Reading an antibody interface with MoeD, one mutant at a time

A phenylalanine on a strand of the bacterial protein MoeD lay where all three heavy-chain binding loops of an antibody Fv met. It formed a nonpolar patch with a leucine and two more phenylalanines, bordered by lysines and an arginine. All structures and binding effects described here were computed, and none was measured.

MoeD sequence: MIEIEVKLFATLVKYRPKESDAFKLPDKTTIAGLLSKLNIPEEETKLIFVNGKKQPMTHEVQHGDRVGIFPPVGGG

Starting antibody: VH: QVQLQESGPGLVKPSETLSLTCSVSGASVDSYFWIWIRQPAGKGLEWIGRFFDNDYMSYNPSLRSRVTMSVDTSKNQFSLKLTSVTAADTAVYYCARDGIDDFDIFAIGYWGQGTLVTVSS VL: DIQMTQSPATLSASVGDRVSITCRASQSTTYYEAWYQQKPGKAPKLLIYKPSTRISGVPSRFSGSGSGSEFTLTISSLQPDDFAIYYCQQFYDFLITFGQGTKVEIK

Predicted starting complex, target first:
């Protein structure tokens, strides 16, 4: 098991888990797997930062990571 | 420690393109959101745009048609172009970084020193 | 487009006075408000964000309050170093908007 911090921005705050500052995951969980665990549809996301750096859906998160998840830029 | 420095021509002729570069140290431009702001002499702050790469951008609607922002990761720099300038575009231009850190954002935590750009014949 | 109305435009006060600056936004927002201090010839400096959280190193005489469409910066006992121009800022729907500024000057 690994533990990460997750922050959801703007419209994604509705998906915030109970323990977002200490969110537990299996080892080798990808960003796509994280989104599935959080019940966030991938099309509602645009940008995922891990420790301030953009990462793809296939990226494996590590213990202690700080993961920020952003929706598409809205309206305008 | 994060530092930002604006550079570019101090004088631009009307109808031409204003081009500025921000050099960043202490952080990588492929992390965080980056911001351009300007301030005409004796006047308030005007936000120009905020972006991460070419795919996640927002602009002041009043300037949107004239603004291009870009990043050069190999030089750790980001840039502003403002087309078709007039005397109204004379201002101090600041580059900046959004946030205190990667989670405390939507407040402008780090500012460059600013560079004056004058639009004059 | 979001409009910010910052008042007063100019505030004349003495050292030791309690002063307040108020911003009213045309759109209601939450949590994404900030205050900046700017001295002549210098870039603005972030003082307060999340409208009540002080940046490390900002003196405790600076405080922020309010939320939504109205928020306030208060200086509880004005000091000589505090004479400057102050700007509020709101982030709403990925747009950044600044107030017009308040010049705090010696009476």
């Amino acid at each position: 098991m690994i533990e990460i911090e997750v922050k959801l921005f703007a419209t994604l705050v509705k998906y915030r888990p109970k323990e977002s500052d200490a969110f537990k995951l299996p080892d080798k969980t990808t960003i796509a797997g994280l989104l599935s665990k959080l019940n966030i549809p991938e099309e509602e996301t645009k940008l995922i930062f891990v420790n301030g750096k953009k990462q793809p859906m296939t990226h494996e998160v590590q213990h202690g990571d700080r993961v920020g998840i952003f929706p598409p830029v809205g309206g305008g | 420690q994060v530092q930002l420095q604006e550079s570019g021509p101090g004088l631009v002729k009307p109808s031409e393109t204003l081009s500025l570069t921000c050099s960043v140290s202490g952080a990588s431009v492929d992390s965080y959101f980056w911001i351009w702001i300007r301030q005409p002499a004796g006047k308030g702050l005007e936000w120009i745009g905020r972006f991460f790469d070419n795919d996640y951008m927002s602009y002041n609607p009043s300037l949107r048609s004239r603004v291009t922002m870009s990043v050069d990761t190999s030089k750790n720099q980001f840039s502003l172009k403002l087309t078709s300038v007039t005397a109204a575009d004379t201002a101090v231009y600041y580059c900046a970084r959004d946030g205190i850190d990667d989670f405390d954002i939507f407040a402008i935590g780090y500012w460059g020193q600013g560079t004056l750009v004058t639009v004059s014949s | 487009d979001i409009q910010m109305t910052q008042s007063p435009a100019t505030l004349s006060a003495s050292v030791g006075d309690r002063v307040s600056i108020t911003c009213r936004a045309s759109q209601s927002t939450t949590y994404y408000e900030a205050w900046y201090q700017q001295k002549p010839g210098k870039a603005p400096k972030l003082l307060i964000y999340k409208p009540s959280t002080r940046i490390s190193g900002v003196p405790s005489r600076f405080s922020g309050s309010g939320s939504g469409s109205e928020f306030t910066l208060t200086i509880s006992s004005l000091q000589p170093d505090d004479f400057a121009i102050y700007y509020c800022q709101q982030f709403y729907d990925f747009l950044i908007t600044f107030g017009q500024g308040t010049k705090v000057e010696i009476k």

Numbering is sequential along each chain. Antibody residues are marked VH or VL, and all others belong to MoeD. That central phenylalanine, Phe70, touched VH Phe33, VH Tyr56 and VH Ile105 in the starting antibody, which served as the first lead.

The first mutant, VH D55E+F103I, had much weaker predicted binding. In CDR-H2, VH Asp55 had only grazed Lys46, whereas VH Phe103 in CDR-H3 had rested against Glu5, Lys7, Arg66 and Val67, its backbone hydrogen-bonded to Lys7. Losing that broad ring seems the likelier cause, but the changes came together and the mutant could not be placed reliably.

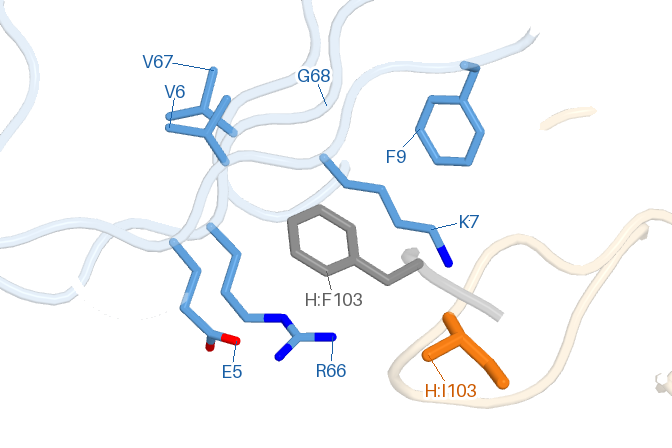
VH F103I laid onto the lead's pose near Glu5, Lys7, Arg66 and Val67, with the old side chain gray, the new one orange and MoeD residues blue. Each close-up shows one of several predicted models, with close polar atoms joined by dashes; a bond that most other predictions lack is treated as absent in the text.

With VH D55A+D102S, predicted binding was greatly reduced. VH Asp102 in CDR-H3 had formed a salt bridge with Arg66, which neutral serine cannot replace, and alanine removed a second negative charge near Lys46. No dependable binding mode emerged to show new contacts.

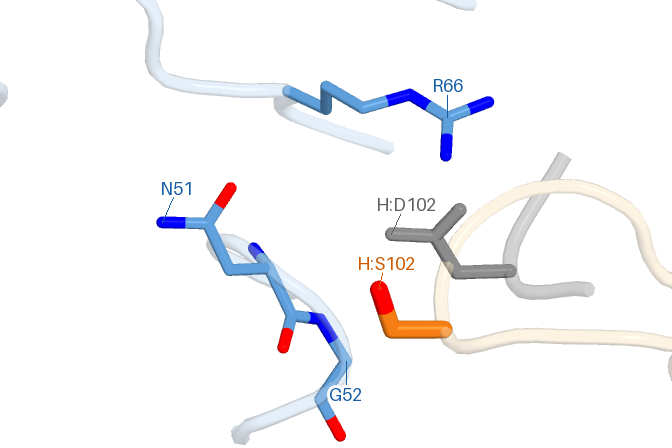
VH D102S beside Asn51, Gly52 and Arg66.

VH Y56P was expected to reduce affinity sharply. This CDR-H2 tyrosine had covered Lys46, Leu47, Phe70 and Val73 and hydrogen-bonded to the Pro71 backbone. Proline lacks both the reach and the hydroxyl and restricts the backbone, which may explain why no convincing complex was found.

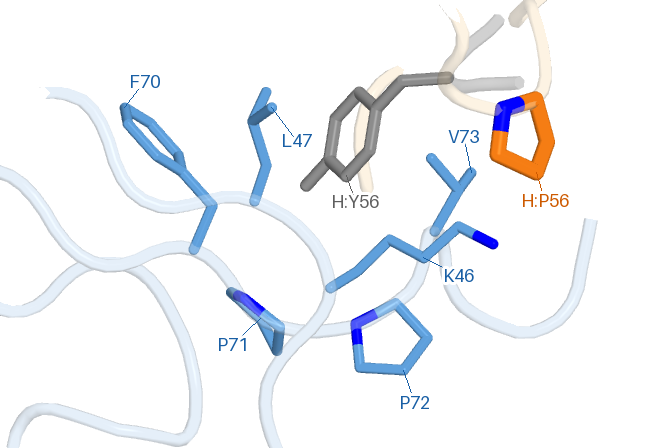
VH Y56P laid onto the lead's pose among Lys46, Leu47, Phe70, Pro71 and Val73.

VH D101N left predicted binding essentially unchanged and was not kept. Its CDR-H3 salt bridge to Arg66 faded to a glancing contact, and framework VH Arg64 lost a hydrogen bond to the Gly76 backbone. Neighbouring VH Asp102 also paired with Arg66, perhaps making this charge dispensable.

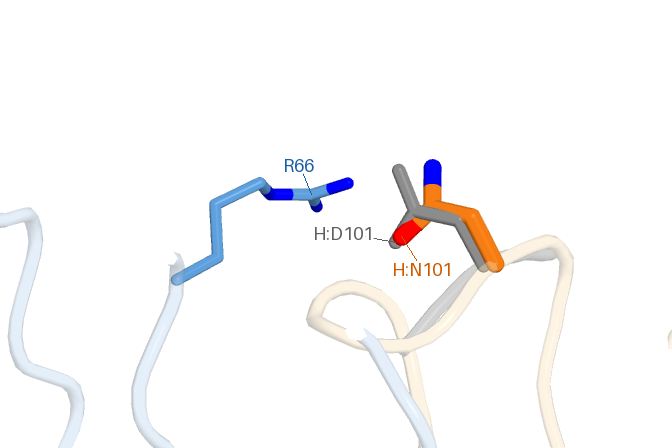
VH D101N next to Arg66.

Predicted binding was far weaker for VH D53N+F103Q. The first change neutralized the CDR-H2 partner of Lys54, and the second put a polar amide where a ring had lain across MoeD's strands. Either loss could have mattered, and the mutant's position on the target was uncertain.

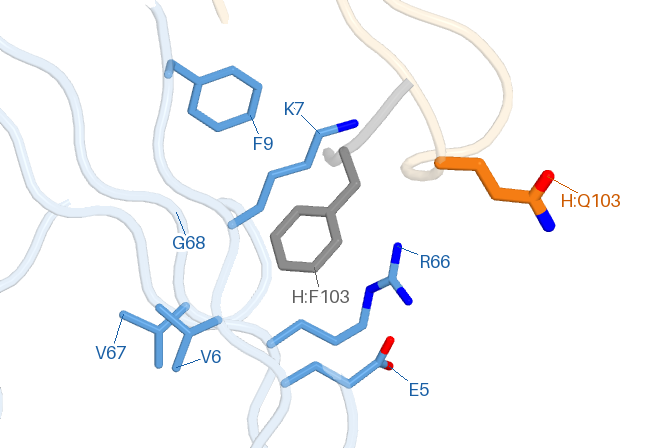
VH F103Q laid onto the lead's pose near Glu5, Lys7, Arg66 and Val67.

VH M57Y improved predicted binding and became the current lead. Both side chains at this CDR-H2 position merely brushed Val73. Elsewhere, VL Tyr32 gained a hydrogen bond to the Ala10 backbone, while VH Phe103 lost its backbone bond to Lys7. These contacts do not clearly explain the gain.

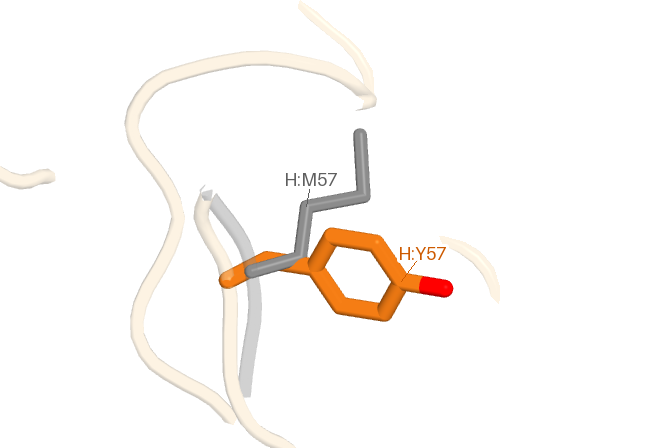
VH M57Y, with no MoeD residue close enough to be drawn.

Adding VH F52V+I105L was expected to enhance affinity, and both changes were carried forward. In CDR-H2, valine kept the phenylalanine's contacts with Leu47 and Phe49 but gave up Lys54. In CDR-H3, leucine met Phe9 and Phe70 as isoleucine had.

The surroundings shifted more. VH Ser31 settled against Lys53, VH Asp102 reached Asn51, and VH Tyr32 made a backbone hydrogen bond with Gly52, as in the starting antibody. In exchange, the hydrogen bonds from VH Ser31 to Gly52 and from VL Tyr32 to Ala10 disappeared, as did a contact between VH Tyr56 and Pro72. Reshaping the nonpolar side chains may have let the loops seat better, though neither change can be credited alone.

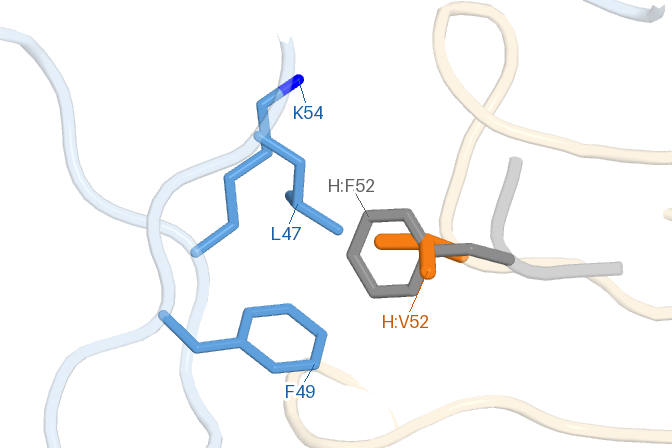
VH F52V beside Leu47, Phe49 and Lys54.

Against this new lead, VH D30N+D102Y greatly reduced predicted binding. VH Asp30 in CDR-H1 had paired with Lys53, but asparagine only skimmed Lys53 and Lys54. Tyrosine lay against Asn51, Gly52 and Arg66 without the aspartate's salt bridge. Extra bulk apparently could not make up for two lost charge pairs.

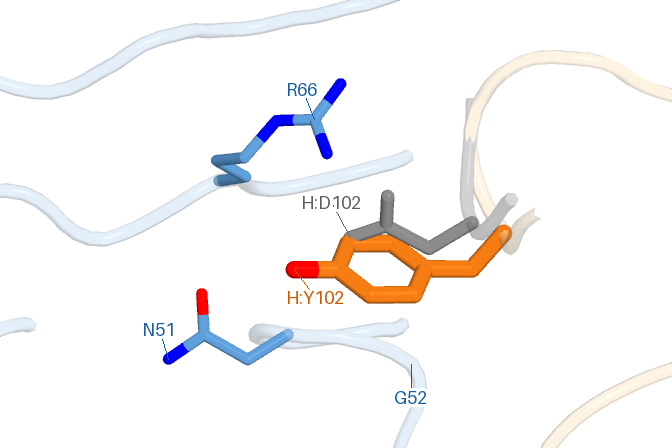
VH D102Y near Asn51, Gly52 and Arg66.

The modelled interface deteriorated severely with VH Y56M + VL F94H. Methionine retained Lys46 and Leu47 but lost Phe70, Val73 and the Pro71 hydrogen bond. In CDR-L3, histidine still touched Val73, although with a more polar ring. The visible losses were in VH, but the VL change may also have contributed.

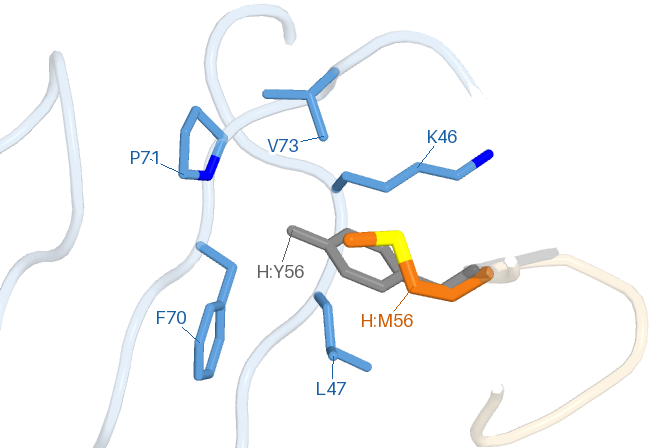
VH Y56M among Lys46, Leu47, Phe70, Pro71 and Val73.

VL F94D alone made predicted binding much weaker. Aspartate contacted Val73 just as phenylalanine had, so the explanation probably lies in chemistry. A carboxylate pressed against a valine gives up favourable contact with water and gains no charged partner.

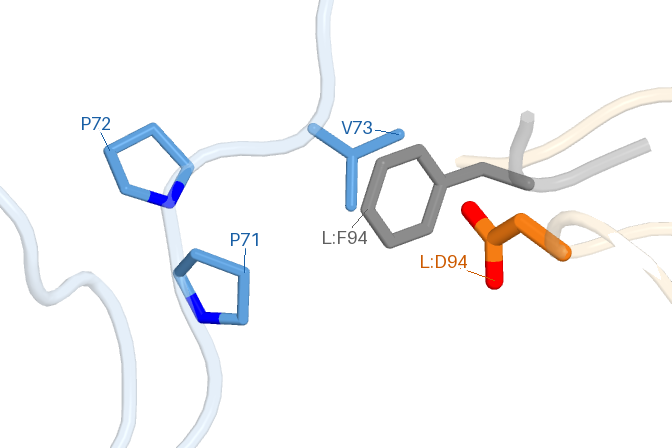
VL F94D beside Pro71, Pro72 and Val73.

VH F33T was expected to reduce affinity substantially. This CDR-H1 ring had spanned Leu47, Phe49 and Phe70, the heart of the nonpolar patch. Threonine was probably too small and polar to cover it, and the mutant yielded no trustworthy placement.

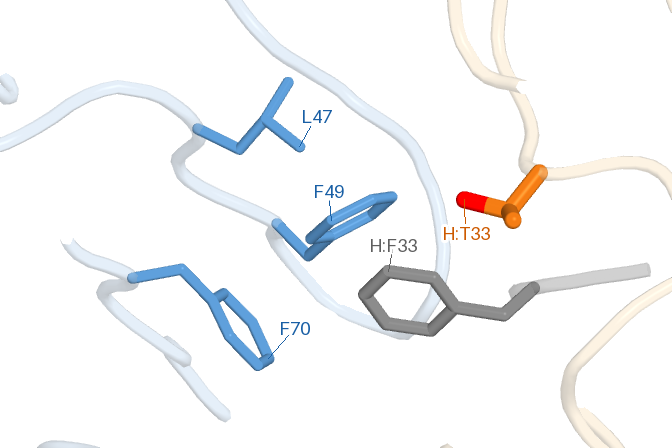
VH F33T with Leu47, Phe49 and Phe70.

For VH D101G+F106L, predicted binding was strongly reduced. These CDR-H3 positions had engaged Arg66 and Phe9 respectively, and neither replacement held a stable contact. VH Tyr32 gained contact with Gly52 and VL Phe94 with Gly74, but VL Lys50 came near the like-charged Lys7. Since VH D101N had been tolerated earlier, the missing ring or glycine's flexibility seems a likelier cause than the lost salt bridge.

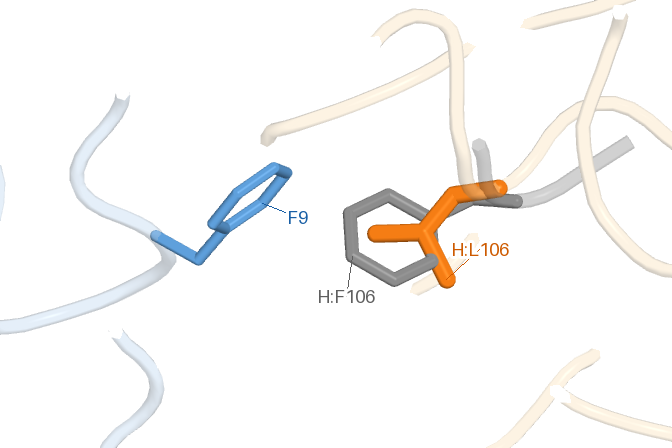
VH F106L next to Phe9.

VH Y32S in CDR-H1 gave far weaker predicted binding. Serine preserved the backbone hydrogen bond with Gly52. However, VH Ser31 left Lys53, VH Asp102 shifted its packing from Arg66 to Gly52, and VH Asp104 gained a salt bridge to Lys7. This mixed picture offers no clear cause, though the tyrosine may have supported the loops' shapes.

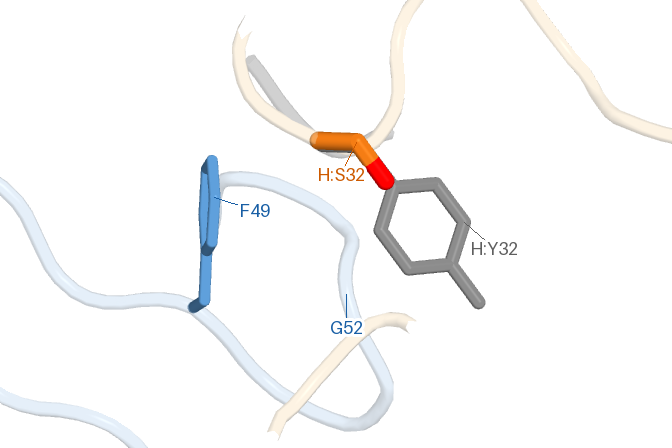
VH Y32S near Phe49 and Gly52.

With VH S31G, the modelled interface deteriorated markedly. Serine's contact with Lys53 gave way to a backbone hydrogen bond with Lys54, and VH Phe106 reached Phe70. Meanwhile, VH Asp30 lost its salt bridge to Lys53, VH Tyr32 its bond to Gly52, and VH Phe33 its contact with Phe70. Glycine's freedom may have let CDR-H1 slip.

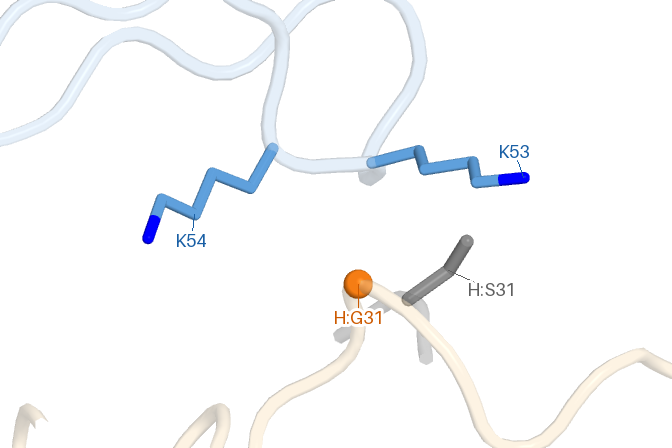
VH S31G near Lys53 and Lys54, with the lead laid onto the mutant's pose.

VH Y56F sharply reduced predicted binding. Phenylalanine still covered Lys46, Leu47, Phe70 and Val73, but the hydrogen bond to the Pro71 backbone was gone. Because only a hydroxyl was removed, this comparison suggests that the bond mattered greatly, consistent with the proline and methionine mutants.

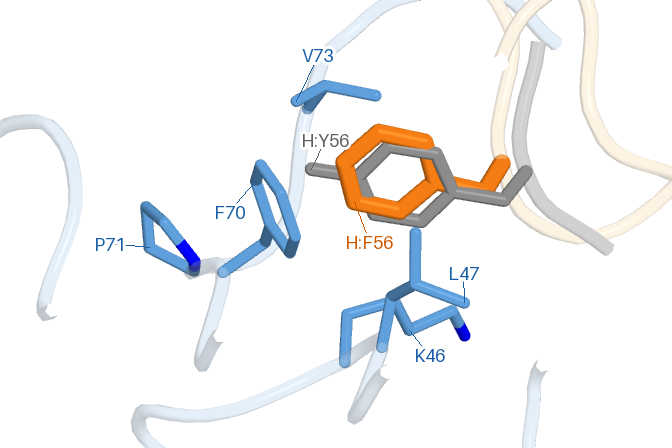
VH Y56F among Lys46, Leu47, Phe70, Pro71 and Val73.

VH D55N + VL F94E had much weaker predicted binding. Asparagine kept a faint contact with Lys46 but lost the one with Lys54, glutamate remained against Val73, and VH Tyr56 lost its bond to Pro71. The result echoed both VL F94D and VH Y56F, without showing which change was responsible.

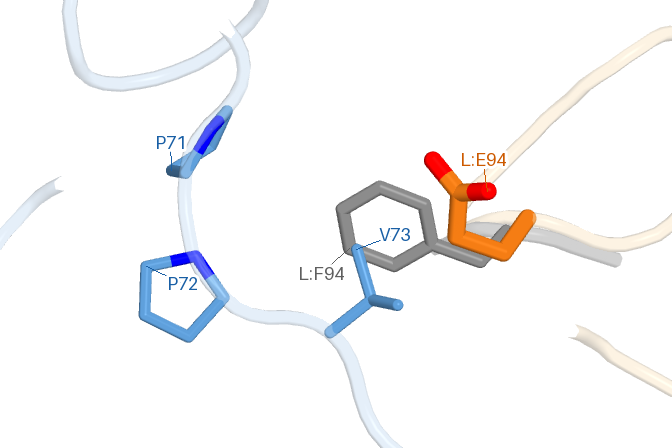
VL F94E beside Pro71, Pro72 and Val73.

The best design overall was VH F52V+M57Y+I105L, with far stronger predicted binding than the start. In its confidently modelled interface, VH Tyr57 lay against Gly75 and Gly76, and the backbone bond from VH Phe103 to Lys7 was present again.

Final antibody: VH: QVQLQESGPGLVKPSETLSLTCSVSGASVDSYFWIWIRQPAGKGLEWIGRFVDNDYYSYNPSLRSRVTMSVDTSKNQFSLKLTSVTAADTAVYYCARDGIDDFDLFAIGYWGQGTLVTVSS VL: DIQMTQSPATLSASVGDRVSITCRASQSTTYYEAWYQQKPGKAPKLLIYKPSTRISGVPSRFSGSGSGSEFTLTISSLQPDDFAIYYCQQFYDFLITFGQGTKVEIK

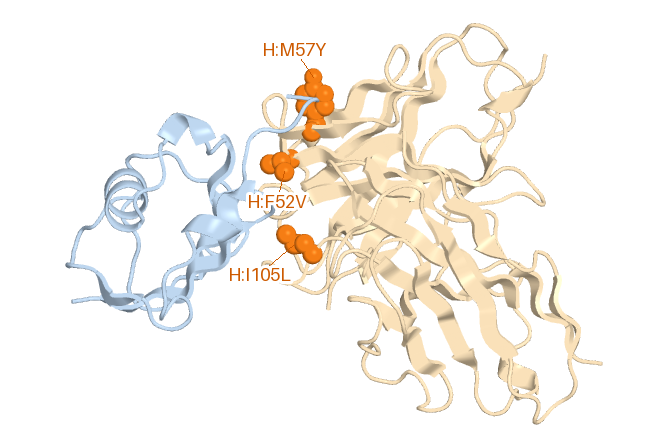
The final complex, with MoeD pale blue, the antibody pale orange and the side chains that differ from the start as orange spheres.

The predictions favoured aromatic cover for MoeD's nonpolar surface: VH Phe33 over Leu47, Phe49 and Phe70, VL Phe94 against Val73, and VH Tyr56 with its hydroxyl available to the Pro71 backbone. Paired changes suggested, less directly, keeping VH Phe103 and VH Phe106 on the strands, along with VH Asp30, VH Asp53 and VH Asp102 opposite Lys53, Lys54 and Arg66. The modelled gains came from VH Tyr57 and from the aliphatic pair of VH Val52 and VH Leu105. The predictions disfavoured charge against Val73, smaller replacements for the aromatic anchors, and trimming VH Ser31 or VH Tyr32, even where backbone bonds to the target were kept or newly formed.